# Side-chain requirements of a minibinder against PdxT

The target is the pyridoxal 5'-phosphate synthase subunit PdxT: MIGILGLQGDYAAHGKMLDALAVESRVVKKPDQLSTVDGLIFPGGESTTLIKLMDSWEFWAPLRDFAADGNPIFGTCAGMILLAQGVSNPSQKSLGLIDIDVERNSYGRQVDSFEGTGVWAADGQPRSLPMIFIRAPRIARLGDGVAALATCGDDVVVARQGQVLVASFHPELTSDLSIHRYFVDMVGR

The starting design is a minibinder of 67 residues: MREMMRRLIRLAGNGQDRELDREVRRLTKKELIEVLALLFEEHSDDEARQRAIDKVAERVRDEIRAQ

Modelled complex:
Amino acid sequence: MIGILGLQGDYAAHGKMLDALAVESRVVKKPDQLSTVDGLIFPGGESTTLIKLMDSWEFWAPLRDFAADGNPIFGTCAGMILLAQGVSNPSQKSLGLIDIDVERNSYGRQVDSFEGTGVWAADGQPRSLPMIFIRAPRIARLGDGVAALATCGDDVVVARQGQVLVASFHPELTSDLSIHRYFVDMVGR
Amino acid sequence: MREMMRRLIRLAGNGQDRELDREVRRLTKKELIEVLALLFEEHSDDEARQRAIDKVAERVRDEIRAQ
């Protein structure tokens, strides 16, 4: 059973991706539901709003406990921001579950939403992957224990450390299932 | 595209589902992605407005995937 954090943002689209993989999922809106899932998708959205809702529903400690128990977490876009060790431009609090620093680029900048092409290199032969970027954070630093799994140009856009997976873009907005399948395999181990 | 987003939210809030669908189908993929980016910034303490925002976002995502 894979949980999808349903506080704000693009959570319904992740459910459709898991349906296409024939994997059961449930929307998580309260911390006590975390005990009913084996892995969690942390969807993209607006990071300041997500923090406000995490404060209101008291998600911080339960999410840290969920990760400390070895349960996989997959964060996309704002979800990556909230999982990162450090957040800048401007700074923002986060869970600190993966040793990366991210730049938000949302402040003072009108970022074009666009579709790009990157390279997925997590399994088998590297291959091209469509990527939809919506005000995407950028990975500014990878810690020594962090694996880069995909790139777009010179940027790392998918990274993993232990049971934590992050993507700077929105794989749930394409028909490509590669990254969701990779996360499902992480949960099934 | 902000005025388009506001129009879509209004249509959803008024239960005008056929008009909402028609307006979304008229947008290009680039326009749909731009509207979705704006919708990610929309959050309301009013439950009825938040339901309308969520409904528009779901319809826009479905259209992005269809195109």

All structures and binding outcomes discussed here come from computational prediction, and none from experiment.

The site combines a strand surface (S113, E115, I132, I134), neighbouring loops (Q8, D10, R135, H170) and helical residues (K16, E172, L173). In the starting design, the binder's helix 3 lays I33, L36 and F40 across this surface, flanked by salt bridges from K29 to target E115 and from E41 to target R135. Helix 4 adds R61, D62 and R65, which reach target D10, K16 and E172, respectively. Each candidate mutates the incumbent, the best design so far, and is compared with it.

## F40Q

If F40Q is made, the binder is predicted to bind about equally well. On helix 3, F40 packs against target D10, I134 and H170 and hydrogen-bonds through the backbone to Q8. Glutamine keeps that bond but trades the ring's packing for contact with target G9 and a hydrogen bond to the D10 backbone.

The binder also shifts: its Q50 and I53 engage the target's G9–Y11 segment, while the salt bridges of R61 and D62 break. Gains and losses may cancel, and the incumbent stays.

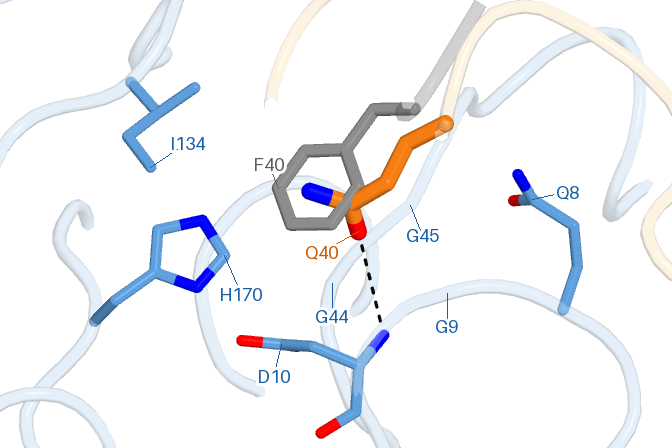
F40Q near target Q8, D10, I134 and H170, with the old side chain gray, the new one orange and target residues blue. Only one of the repeated predictions is pictured each time, with dashes for its possible hydrogen bonds; the discussion ignores those that don't recur across predictions.

## I33V/E58Y

As a result of I33V/E58Y, predicted affinity decreases. I33 rests on target S113 and I132, whereas E58 on helix 4 only grazes target K16. The candidate cannot be placed reliably, so neither the smaller valine nor the bulky tyrosine can be blamed individually.

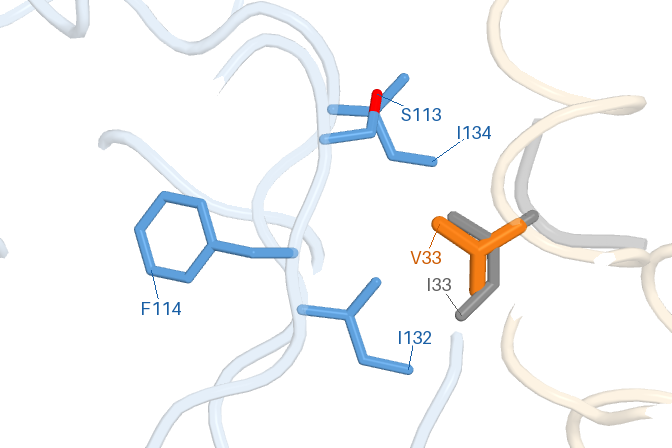
I33V beside target S113, F114, I132 and I134.

## R65K

R65K is modelled as probably tighter than the incumbent, and is carried forward. Arginine, late in helix 4, hydrogen-bonds to the backbone of target E172 and packs on L173, but lies near the like-charged K16. Lysine keeps both useful interactions, adds target T174 and avoids that close approach, plausibly easing repulsion.

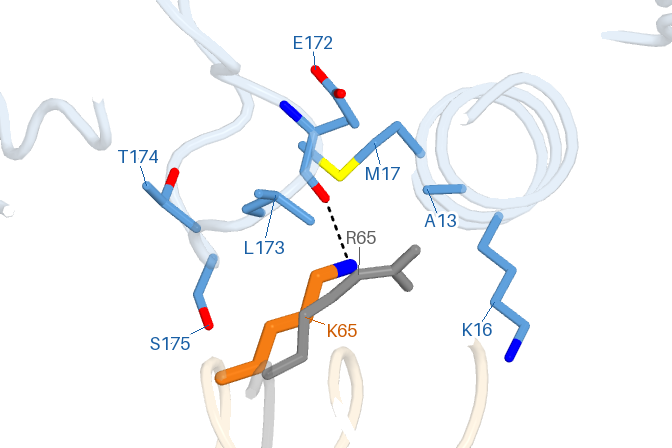
R65K among target K16, E172, L173 and T174.

## K65N

For K65N, the predicted effect on binding is destabilizing. Asparagine loses lysine's hydrogen bond to target E172 and only brushes L173, T174 and S175. It is probably too short to lie along this surface, and lysine remains.

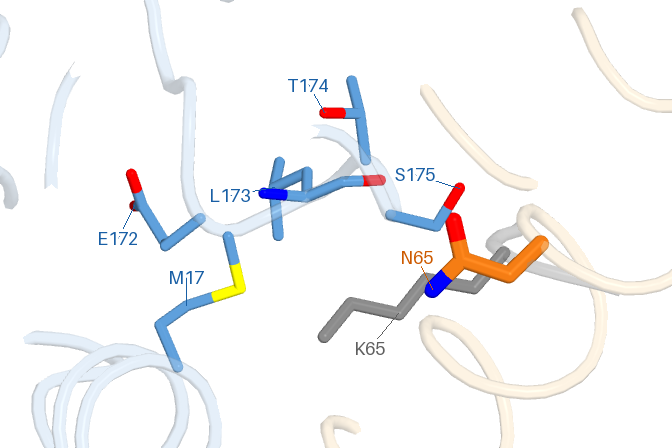
K65N beside target E172, L173, T174 and S175.

## E41D/R61I

With E41D/R61I, the binder is expected to bind better. Aspartate preserves the salt bridge from helix 3 to target R135. On helix 4, isoleucine gives up arginine's salt bridge to target D10 and packs on D10, A13 and L173, while binder F40 gains target G45. Nonpolar packing may suit the A13/L173 patch, although the mutations are not tested separately. Both enter the incumbent.

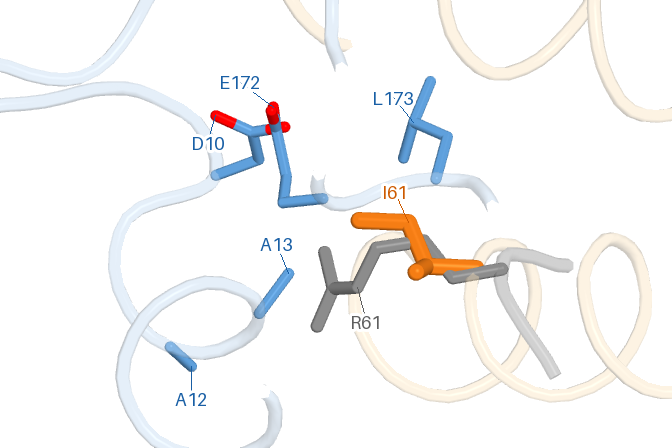
R61I near target D10, A13 and L173.

## F40S

F40S brings a large decrease in predicted affinity and leaves the binding mode unresolved. Serine is presumably too small to replace the ring's packing on target D10, G45, I134 and H170, or to reach the alternative contacts made by glutamine.

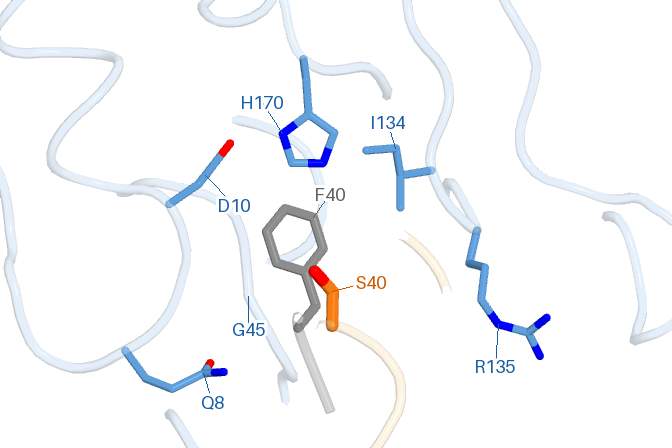
F40S with target Q8, D10, G45, I134 and H170.

## I33M

I33M probably binds more tightly, according to the prediction, and becomes the incumbent. Isoleucine contacts target S113, E115 and I132; methionine adds F114 and I134. Its longer, flexible, nonpolar chain appears to cover the strands more fully. Nearby, binder L36 loses target I134 and A37 gains target R135.

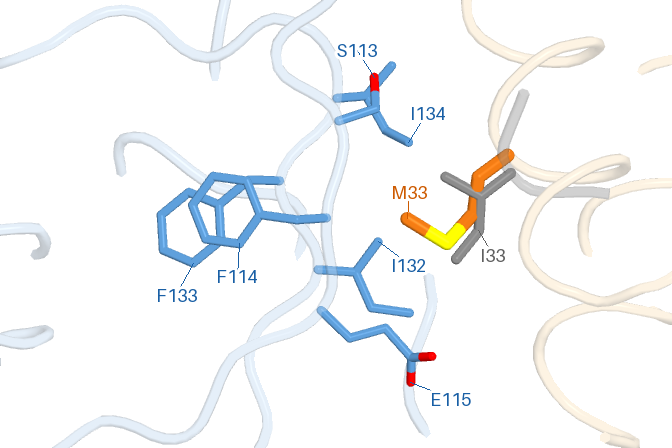
I33M against target S113, F114, E115, I132 and I134.

## M33D

The computed verdict on M33D is strongly destabilizing, and no dependable complex emerges. Aspartate would put a short, charged group where methionine covers target I132 and I134, close to the acidic E115. Desolvation and repulsion are both plausible costs.

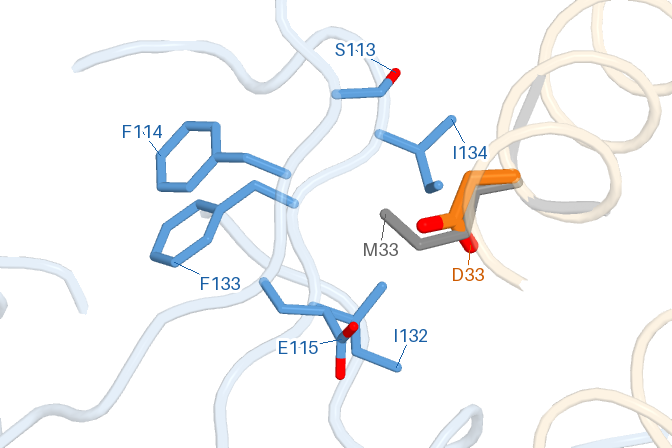
M33D laid onto the incumbent's pose, beside target E115, I132 and I134.

## K65I

If K65I is introduced, the binder should, by prediction, bind far worse. Lysine packs on target L173 and T174, whereas isoleucine reaches only S175. The binder shifts, bringing Q50 and I53 onto the target's G9–Y11 segment, while K29 and M33 lose packing on target E115 and M33 also leaves I132. A short, branched chain seems unable to replace lysine's reach.

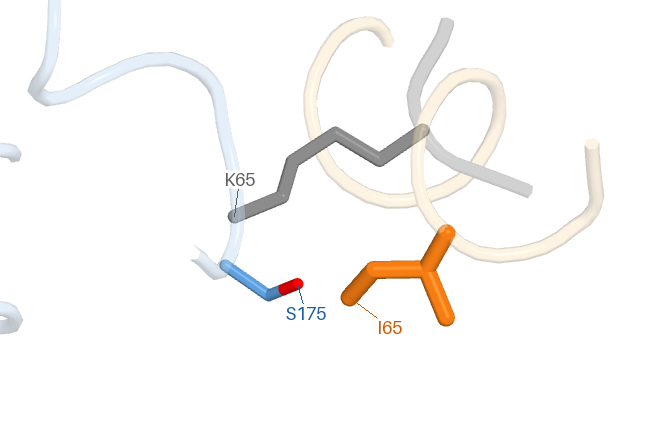
K65I near target S175, with the incumbent laid onto the candidate's pose.

## M33E

With M33E, computed affinity falls sharply and the pose is uncertain. Glutamate approaches methionine in length yet fares like aspartate, suggesting that negative charge, more than shortness, is poorly tolerated on the target's strands.

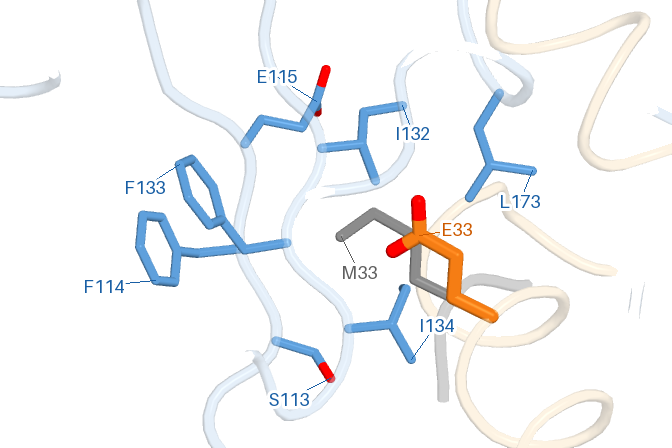
M33E laid onto the incumbent's pose, near target F114, E115, I132 and I134.

## H43S

H43S is predicted to be probably looser than the incumbent. From a binder loop, histidine packs on the target's helical T49 and L53; serine keeps only a glancing contact with T49. The same shift toward target G9 and Y11 follows, at the expense of packing on E115 and I132. The ring may help hold the binder's orientation.

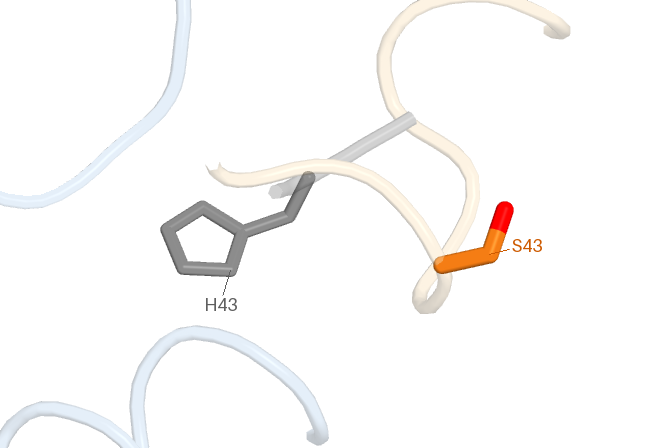
H43S, with the incumbent laid onto the candidate's pose and no target residue near enough to draw.

## D62E

D62E is computed to destabilize binding. Aspartate on helix 4 forms a salt bridge with target K16, but glutamate finds no persistent partner, and the binder again moves toward target G9 and Y11, losing strand contacts. Since charge is conserved, the geometry of the pair probably matters.

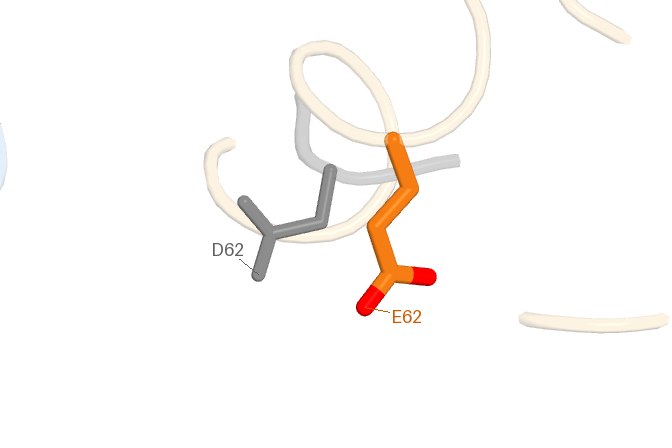
D62E, with the incumbent laid onto the candidate's pose and no target residue within drawing range.

## K29H/K65Y

If K29H/K65Y is made, predicted binding becomes far worse, with no reliable placement. Mostly neutral histidine is unlikely to sustain K29's salt bridge to target E115, and tyrosine substitutes a rigid ring for the lysine on target L173 and T174. Either mutation, or both, could be responsible.

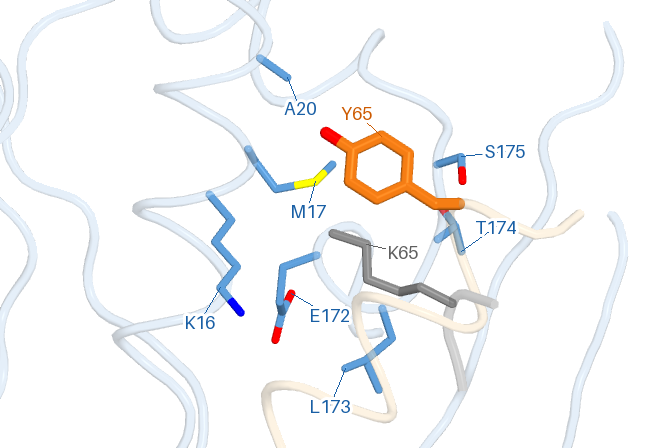
K65Y laid onto the incumbent's pose, near target K16, E172, L173 and T174.

## F40Y/I61Q

Following F40Y/I61Q, modelled affinity drops greatly. Tyrosine retains the ring's packing and adds target G9 and a hydrogen bond to D10, but loses the backbone bond to Q8. Glutamine keeps target A13 and L173, exchanging D10 for a hydrogen bond to the E172 backbone.

The pose shifts toward target G9 and Y11, separating binder L36 from L173 and H43 from L53, and breaking A37's backbone bond to R135. The new polar contacts apparently do not compensate, though neither mutation is isolated.

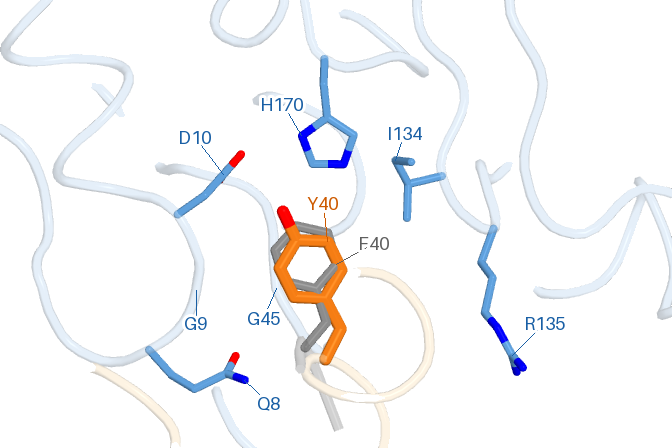
F40Y among target Q8, G9, D10, I134 and H170.

## M33P/E58M

The prediction marks M33P/E58M as probably much looser than the incumbent and gives no trustworthy pose. Proline would remove methionine's strand coverage and could distort helix 3. Methionine at 58 cannot form the salt bridge that E58 now makes with target K16. Their contributions cannot be separated.

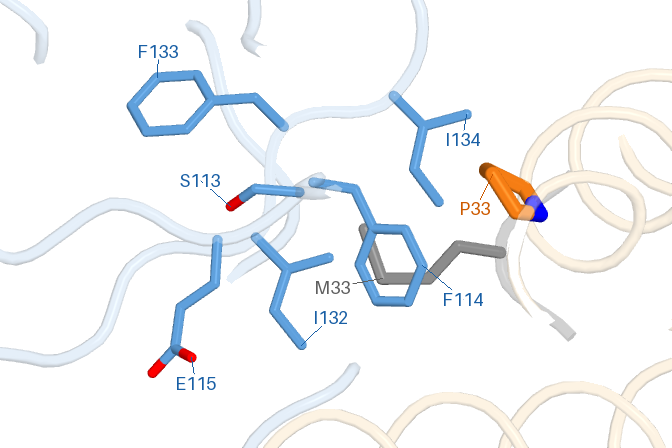
M33P beside target S113, F114, E115, I132 and I134.

## F40Y/K65R

F40Y/K65R is destabilizing for predicted binding. Here tyrosine keeps the ring's packing and the bond to target Q8, while adding G9 and a hydrogen bond to D10. Arginine bonds to the backbones of target E172 and T174 but loses packing on T174, and binder E58 stops packing on target K16.

These contacts do not clearly explain the decline. Arginine has already fared worse than lysine at 65, so tyrosine need not be the cause.

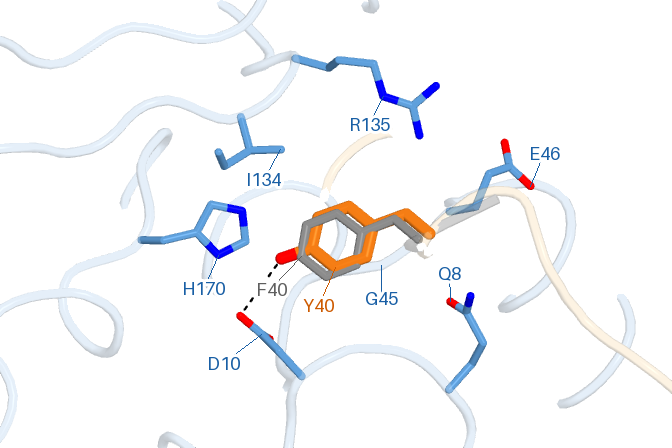
F40Y near target Q8, D10, G45, I134 and H170.

## F40L

If F40L is made, the binder is expected to bind far worse. Leucine keeps the backbone bond to target Q8 but packs only on G9, abandoning D10, G45, I134 and H170. The binder shifts toward target G9–Y11 and loses contacts with E115, I132 and R135. Hydrophobicity alone thus seems insufficient: leucine has neither the ring's broad face nor the side-chain hydrogen bond that glutamine made in an earlier background.

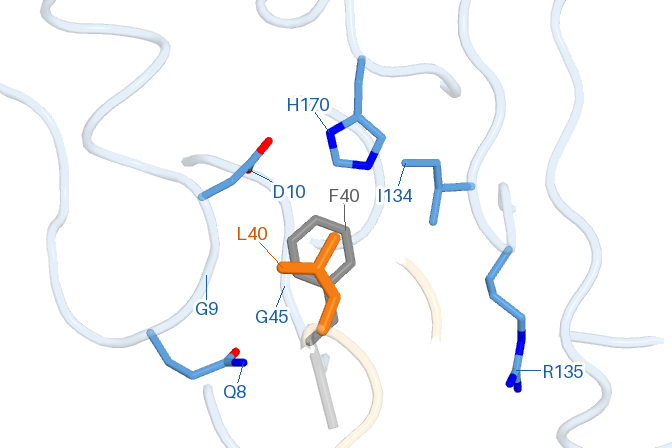
F40L with target Q8, G9, D10, I134 and H170.

## The resulting design

The best design carries I33M/E41D/R61I/R65K: MREMMRRLIRLAGNGQDRELDREVRRLTKKELMEVLALLFDEHSDDEARQRAIDKVAERVIDEIKAQ

It is predicted to bind far better than the starting design, and its interface is modelled with confidence.

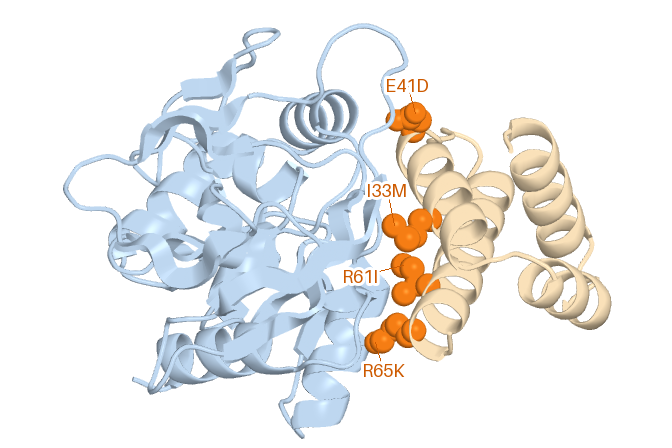
The final complex, with the target pale blue, the binder pale orange and side chains differing from the start as orange spheres.

## What PdxT asks of a binder

The predictions favor a nonpolar centre on helix 3: a long, flexible methionine at 33 over the target's strands, and phenylalanine at 40 against target D10, G45, I134 and H170. Binder L36 and I61 add packing on target L173, though I61 is supported only jointly with D41. At the margins, the preferred design keeps H43 on target T49 and L53, lysine at 65 along L173 and T174, and salt bridges from K29 to target E115, D41 to R135, and E58 and D62 to K16.

The same predictions argue against acids at 33, serine or leucine at 40, serine at 43, glutamate at 62, and asparagine, isoleucine or arginine at 65. New contacts with the target's G9–Y11 segment never bring a predicted gain when they come with a displaced pose, so preserving the existing packing appears more valuable than adding hydrogen bonds.